# Side-chain swaps in a minibinder against a YcfA family protein

The starting design is an 89-residue helical minibinder that rests mainly two of its helices on the target, a YcfA family protein.

Target: MPKLSPIRGKEFIALLKKQGFSTVRQKGSHVRMEHSDGRKTSVPIHAGEQIGKGLLRKILRDVNLSPEEFSKLR

Starting design: MSLQDEILEYLKGVGAQLLKEHGLPPSSKGIDYVAELMALEVDDRFSPAEQRALLRAGAESASEMRAMLEAKGIDTDEIIEAWRLYDNQ

Predicted starting complex, target first:
Amino acid sequence: MPKLSPIRGKEFIALLKKQGFSTVRQKGSHVRMEHSDGRKTSVPIHAGEQIGKGLLRKILRDVNLSPEEFSKLR
Amino acid sequence: MSLQDEILEYLKGVGAQLLKEHGLPPSSKGIDYVAELMALEVDDRFSPAEQRALLRAGAESASEMRAMLEAKGIDTDEIIEAWRLYDNQ
């Protein structure tokens, strides 16, 4: 079972863009990401902070990506 | 100040209420986190006319504003859980 390592918010946004997501809005340090197929999530982008495993796992569920698929995209 | 900026300021009051209700400290970071997520949900679910009504409700009370958010299907429990997961990392 692949380990789910932390990732910075901006790095995660870049990965989601490669998967067809677009940045649609931002409120403070939160970026709304949406895909044309209806998937959507919000990603925190606090400078220098990483998205920890718990929240990252929740966001991956939002966008229907397994931890294995995510690790292959990093 | 834009309509969305004014709504965000009132959402901070709703955020503080929600954090306290869930046994969490209404810290400035927690309030901003929760309010920003609610603001994104408002942009998704409320038309401009509905946003003006939401602003008027916020000026009356946090409880009235919260009721409107939940009536639009905004899951405030899920928003608090997102903050809890973020804060515990």

Binder helix 2 lies across the target's strands, bringing acidic and nonpolar side chains to Arg25, Lys27, His30 and Arg32. Binder helix 5 meets the target helix bearing Gly54, Leu55 and Lys58, and reaches the loop at His46 and Glu49.

All structures and effects on binding are a prediction model's estimates, presumably sensible but not measured. Each variant is made from, and compared with, the best design so far, called the parent sequence.

## p.Glu41Tyr and p.Gln89Lys

Binder Glu41 forms a salt bridge with target Arg32, and the binder's terminal Gln89 rests against target Gly52. Swapping both ranks far lower, and the parent sequence stays. No reliable pose emerges. Removing an acid and adding a base may suit this basic surface poorly, but the effects cannot be separated.

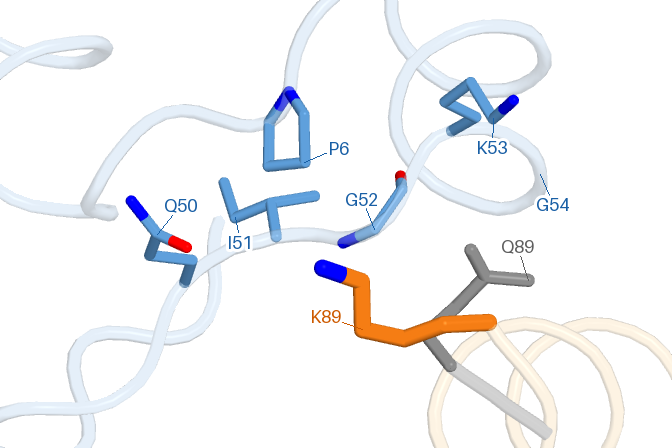
The p.Gln89Lys swap, overlaid on the parent's pose near target Gln50 to Gly54, with the old side chain gray, the new one orange and target residues blue. Throughout, dashed lines are the polar contacts of just the one model drawn; a bond that most other predictions lack is treated as absent in the text.

## p.Leu40Ala

Leu40, on binder helix 2, nestles against target Arg25, Lys27 and His30. Alanine is inferior by the score and is dropped. Its placement is uncertain, but a methyl group is probably too small to cover the histidine ring and the nonpolar stems of the basic residues.

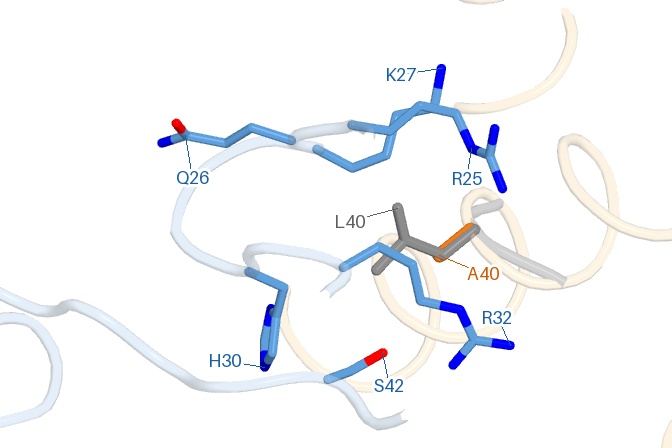
The p.Leu40Ala swap on the parent's pose, with target Arg25, Lys27 and His30.

## p.Gln4Glu and p.Asp75Asn

Gln4, on binder helix 1, only grazes target Lys27, while Asp75, in a binder loop, has no lasting target contact. The modelled interaction gets stronger, and this variant becomes the parent sequence. Glu4 forms a salt bridge with target Lys27, whereas Asn75 stays off the interface. The new charge pair is the likelier cause, though neither swap is tested alone.

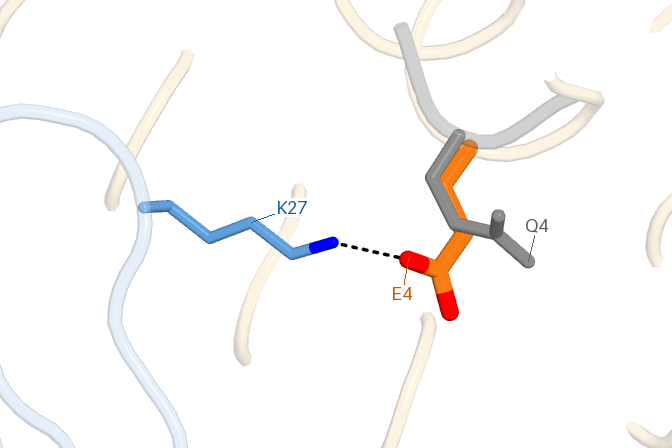
The p.Gln4Glu swap beside target Lys27.

## p.Ala82Ser, p.Leu85Pro and p.Gln89Ala

Binder Ala82 touches target Lys58, and binder Leu85 covers target Gly54, Leu55 and Lys58. Binder Gln89 now lies against target Ile51 and Gly52, hydrogen bonding to the backbone of Gln50 and Gly52. The calculation strongly disfavors the variant, which is set aside. It has no dependable pose. Proline may distort helix 5, although the other swaps could contribute.

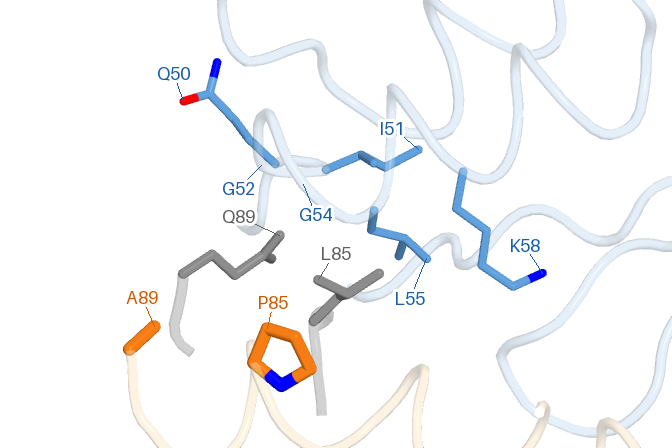
The p.Leu85Pro and p.Gln89Ala swaps on the parent's pose, near target Gly52, Gly54, Leu55 and Lys58.

## p.Glu36Pro

Glu36, on binder helix 2, lies along target Lys27, Gly28 and His30, hydrogen bonding to His30 and the Ser29 backbone. Proline ranks far lower and is not kept. The complex is not predicted with confidence. Proline lacks the carboxylate that makes those bonds and may also bend the helix.

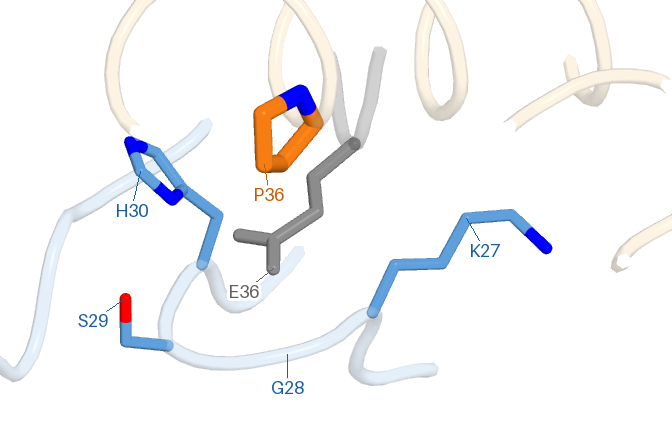
The p.Glu36Pro swap with target Lys27, Gly28, Ser29 and His30.

## p.Glu36Arg

The same binder glutamate, partner to target Ser29 and His30, becomes arginine. This variant is greatly inferior by the score, so Glu36 stays. Again the pose is unresolved. Because arginine suits helices, the two results together suggest that the carboxylate itself matters. A positive charge may also be repelled by target Lys27.

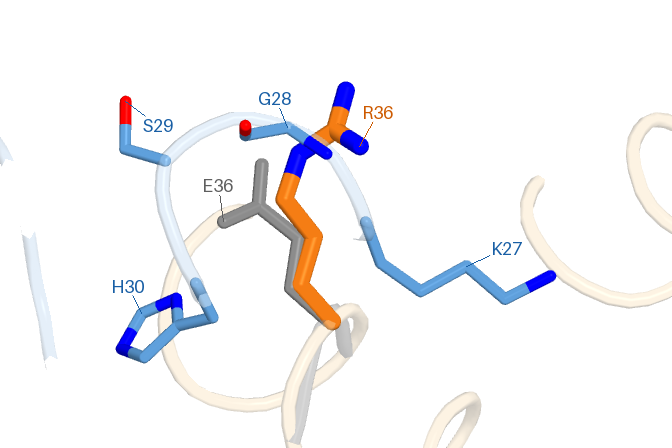
The p.Glu36Arg swap on the parent's pose, beside target Lys27 to His30.

## p.Tyr10Asn

Tyr10, on binder helix 1, makes no persistent contact with the target. The calculation favors asparagine, which joins the parent sequence. Asn10 is also off the interface, so contacts do not explain the gain.

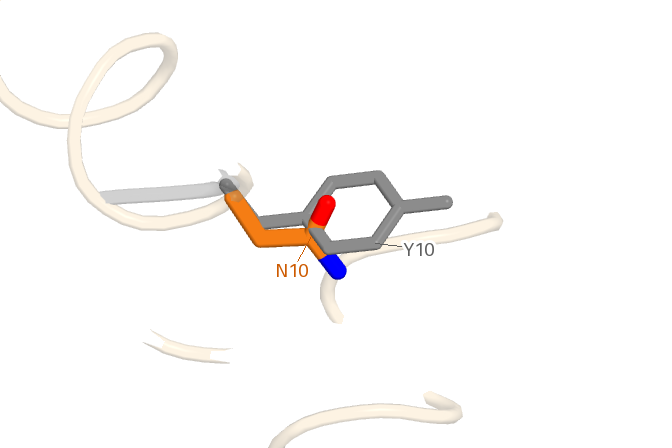
The p.Tyr10Asn swap, with no target residue close enough to draw.

## p.Pro48Lys and p.Leu55Ala

The binder's Pro48 and Leu55 sit on helix 3, outside the interface. The double swap ranks lower and is discarded. Neither new residue engages the target, leaving the cause open; a change in the binder's own packing is one possibility.

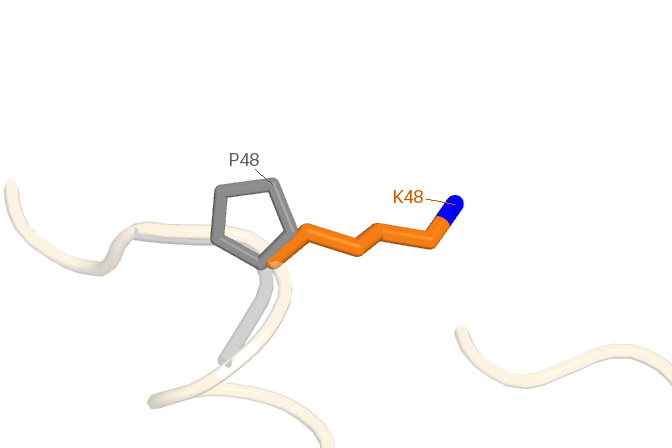
The p.Pro48Lys swap, with no target residue nearby.

## p.Lys20Glu, p.Asp32Asn and p.Glu64Ala

Lys20, Asp32 and Glu64 lie on binder helices 1, 2 and 4, none in steady contact with the target. The variant is superior by the score, and all three swaps carry forward. The new residues make no lasting target contacts either, and net charge is unchanged. Redistributed surface charge might help, but no single swap can be credited.

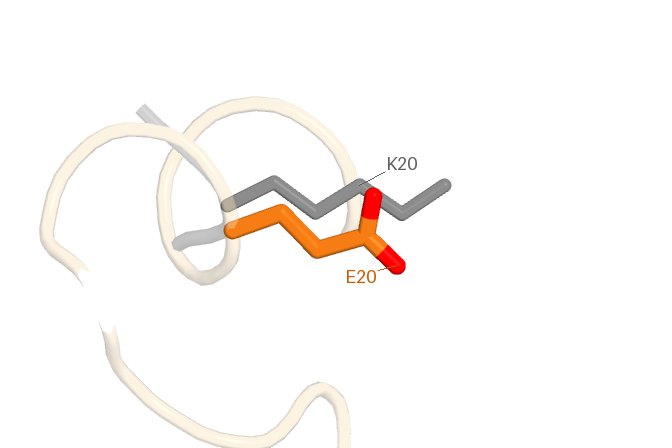
The p.Lys20Glu swap, with no target residue in drawing range.

## p.Glu78Asp and p.Tyr86Ile

On binder helix 5, Glu78 pairs with target Lys58. Binder Tyr86 sits against target Pro44, His46 and Leu55 and hydrogen bonds to His46 and Glu49. With both swapped, the modelled interaction gets much weaker, and the parent sequence stands. No trustworthy pose results. Isoleucine lacks tyrosine's ring and hydroxyl, and aspartate has less reach than glutamate; either loss could matter.

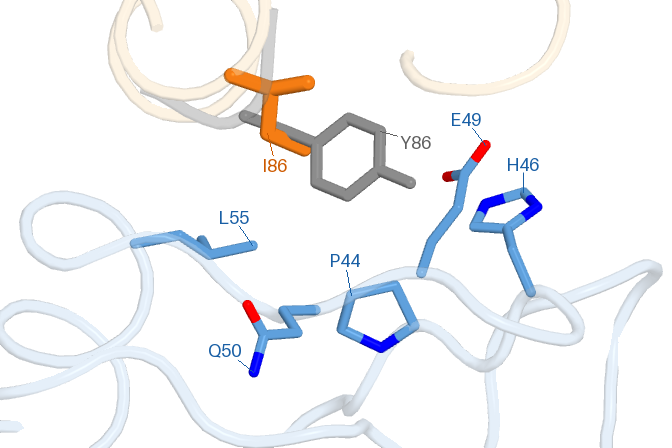
The p.Tyr86Ile swap among target Pro44, His46, Glu49 and Leu55.

## p.Leu85Val

Binder Leu85 spans Gly54, Leu55 and Lys58 on the target helix. Valine is heavily disfavored by the calculation and is not retained. Val85 reaches only Gly54, and binder Tyr33 loses its contact with target His46. Glycine leaves a shallow hollow on a helix surface, and the shorter valine probably cannot fill it and also reach its rim.

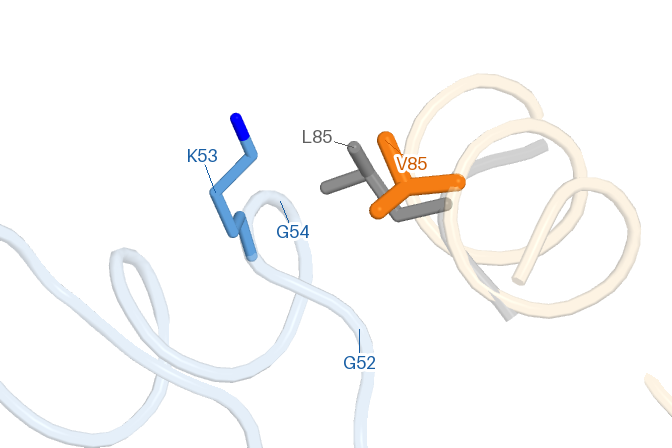
The p.Leu85Val swap near target Gly52, Lys53 and Gly54, with the parent overlaid on the variant's pose.

## p.Leu85Trp

Tryptophan replaces the same binder leucine over target Gly54, Leu55 and Lys58. The variant ranks far lower, and leucine remains. The binder cannot be placed reliably. The indole is probably too bulky, which together with valine suggests that fit matters here beyond hydrophobicity.

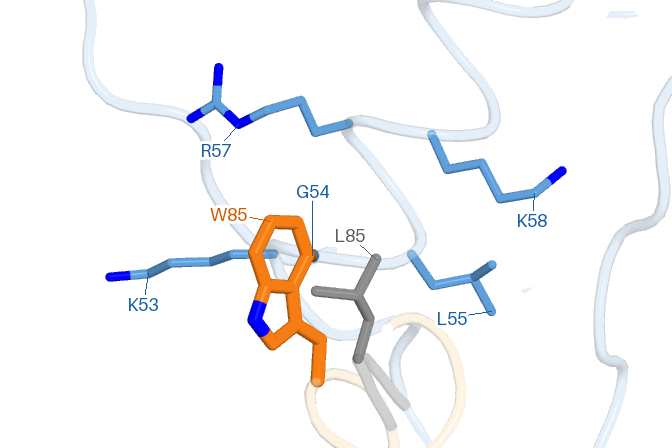
The p.Leu85Trp swap with target Gly54, Leu55, Arg57 and Lys58.

## p.Ala82Glu and p.Leu85Phe

Binder Ala82 and Leu85 both touch target Lys58, with the leucine also covering Gly54 and Leu55. By the score this pair is far inferior, and neither swap is kept. Glu82 contacts target Leu55 and forms a salt bridge with Lys58, while Phe85 retains Gly54 and Leu55 but loses Lys58. A poorly fitting ring may outweigh the added charge pair, though Glu82 could carry its own cost.

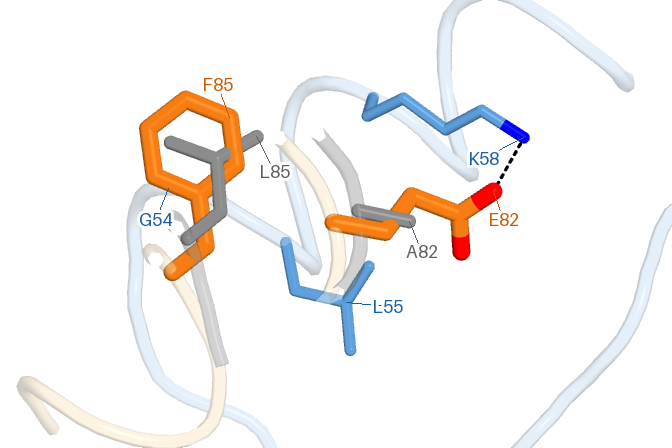
The p.Ala82Glu and p.Leu85Phe swaps with target Gly54, Leu55 and Lys58.

## p.Lys29Thr

In the parent sequence, Lys29 on binder helix 2 forms a salt bridge with target Glu49. Threonine makes the modelled interaction much weaker and is dropped. Thr29 has no stable target contact, and binder Tyr86 no longer touches target Pro44. The long, charged lysine probably helps secure the target loop that Tyr86 also holds.

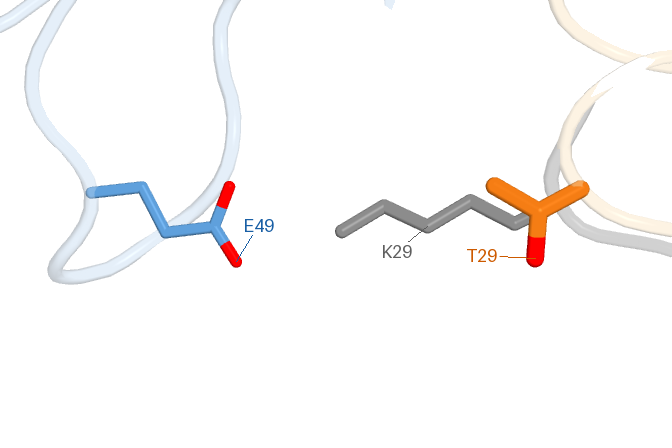
The p.Lys29Thr swap with target Glu49.

## p.Glu41Phe, p.Leu85Lys and p.Gln89Asn

Binder Glu41 pairs with target Arg32, Leu85 covers the target helix, and Gln89 bonds to the target backbone at Gln50 and Gly52. The triple swap ranks far lower and is abandoned. Its pose is in doubt. Plausible causes include the lost salt bridge, a positive charge near target Lys58 and the shorter amide side chain.

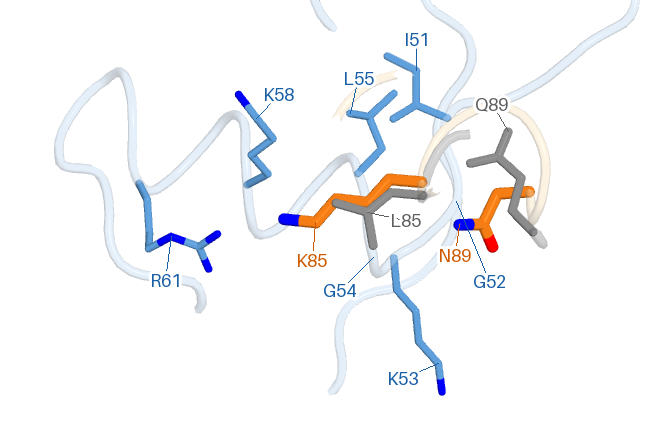
The p.Leu85Lys and p.Gln89Asn swaps on the parent's pose, near target Gly52, Gly54, Leu55 and Lys58.

## p.Leu40Ser, p.Asp44Tyr and p.Tyr86Asn

Binder Leu40 lies on target Arg25, Lys27 and His30, and binder Tyr86 occupies the site around target His46. Binder Asp44 forms salt bridges with target Arg25 and Arg32, close to the like-charged Glu34. The calculation sharply disfavors the combination, leaving the parent sequence unchanged. No convincing pose is found, perhaps because both contact helices lose packing as the salt bridges disappear.

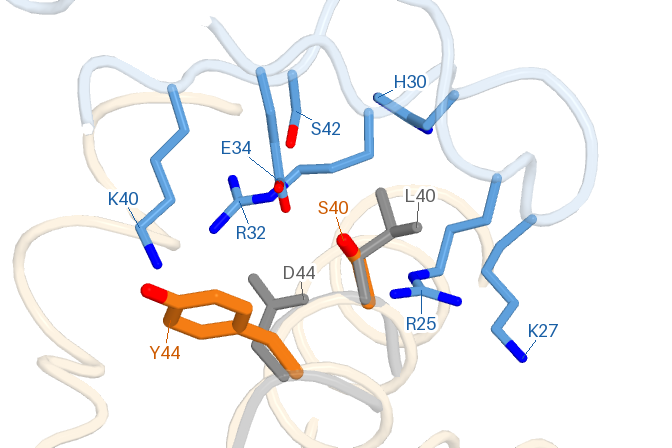
The p.Leu40Ser and p.Asp44Tyr swaps on the parent's pose, with target Arg25, Lys27, His30 and Arg32.

## p.Ile31Val, p.Tyr33Met and p.Asp87Gln

Binder Tyr33 leans on target His30 and His46, while binder Ile31 and Asp87 have no regular target partners. The modelled interaction gets weaker, and the swaps are not adopted. Met33 keeps both histidine contacts, and Val31 and Gln87 stay uninvolved. Binder Glu36 gains a hydrogen bond to target Ser29 but stops packing against His30. An aromatic ring may suit the histidines better, though these contacts do not settle the cause.

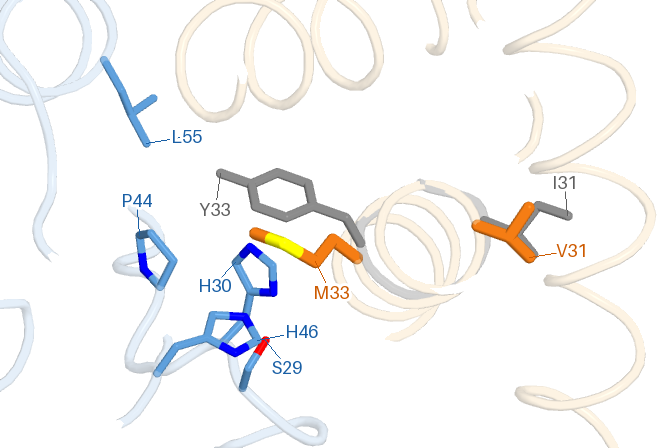
The p.Ile31Val and p.Tyr33Met swaps with target Ser29, His30 and His46.

## p.Tyr33Asn and p.Asp44Trp

Binder Tyr33 contacts target His30 and His46, and binder Asp44 pairs with target Arg25 and Arg32. This variant ranks far lower and is not carried forward. Its arrangement on the target is unclear. Asparagine offers less packing surface and tryptophan cannot form salt bridges, so either may be responsible.

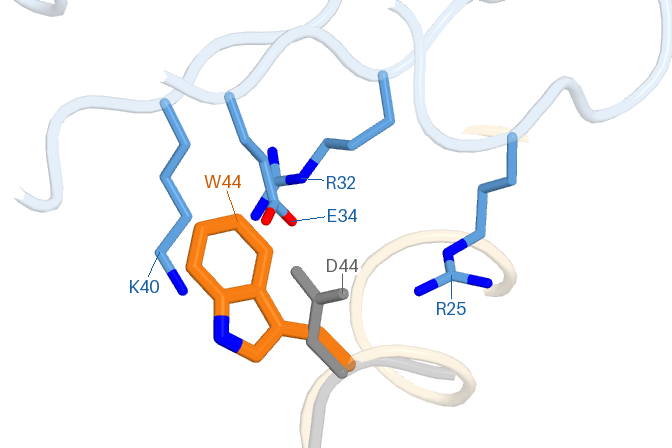
The p.Asp44Trp swap on the parent's pose, near target Arg25, Arg32, Glu34 and Lys40.

## The final design and what the target wants

The best design carries p.Gln4Glu, p.Tyr10Asn, p.Lys20Glu, p.Asp32Asn, p.Glu64Ala and p.Asp75Asn. It ranks far higher than the starting design, and its interface is predicted with confidence. Of the new residues, only Glu4 steadily touches the target.

Final design: MSLEDEILENLKGVGAQLLEEHGLPPSSKGINYVAELMALEVDDRFSPAEQRALLRAGAESASAMRAMLEAKGINTDEIIEAWRLYDNQ

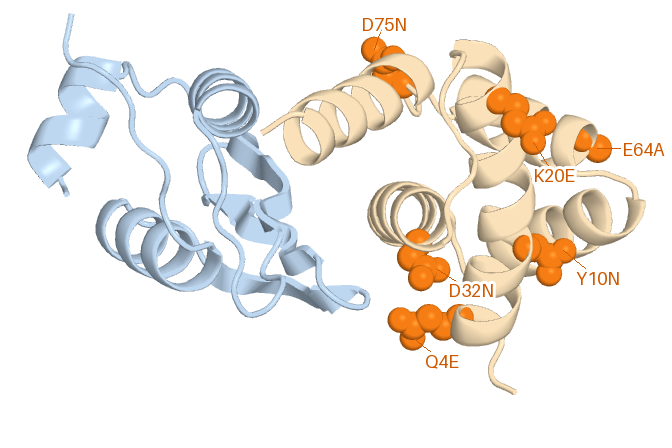
The final complex, with the target pale blue, the binder pale orange and side chains that differ from the start as orange spheres.

The predictions favor an acidic binder face against the target's basic residues: Glu4, Glu41, Asp43 and Asp44 toward the cluster of Arg25, Lys27 and Arg32, and Glu78 toward Lys58. Single swaps give the clearest support to four binder positions. These are a lysine at 29 for target Glu49, a carboxylate at 36 for target Ser29 and His30, a leucine-sized nonpolar group at 40 over the strands, and leucine at 85 over target Gly54. Binder Tyr33, Tyr86 and Gln89 appear to supply useful packing or hydrogen bonds, although they change only alongside other residues.

The predictions disfavor proline in the contact helices, removal of paired charges, a small side chain at 40, and either shrinking or enlarging position 85. The favored variants leave these central residues intact and alter the rim of the interface or positions outside it.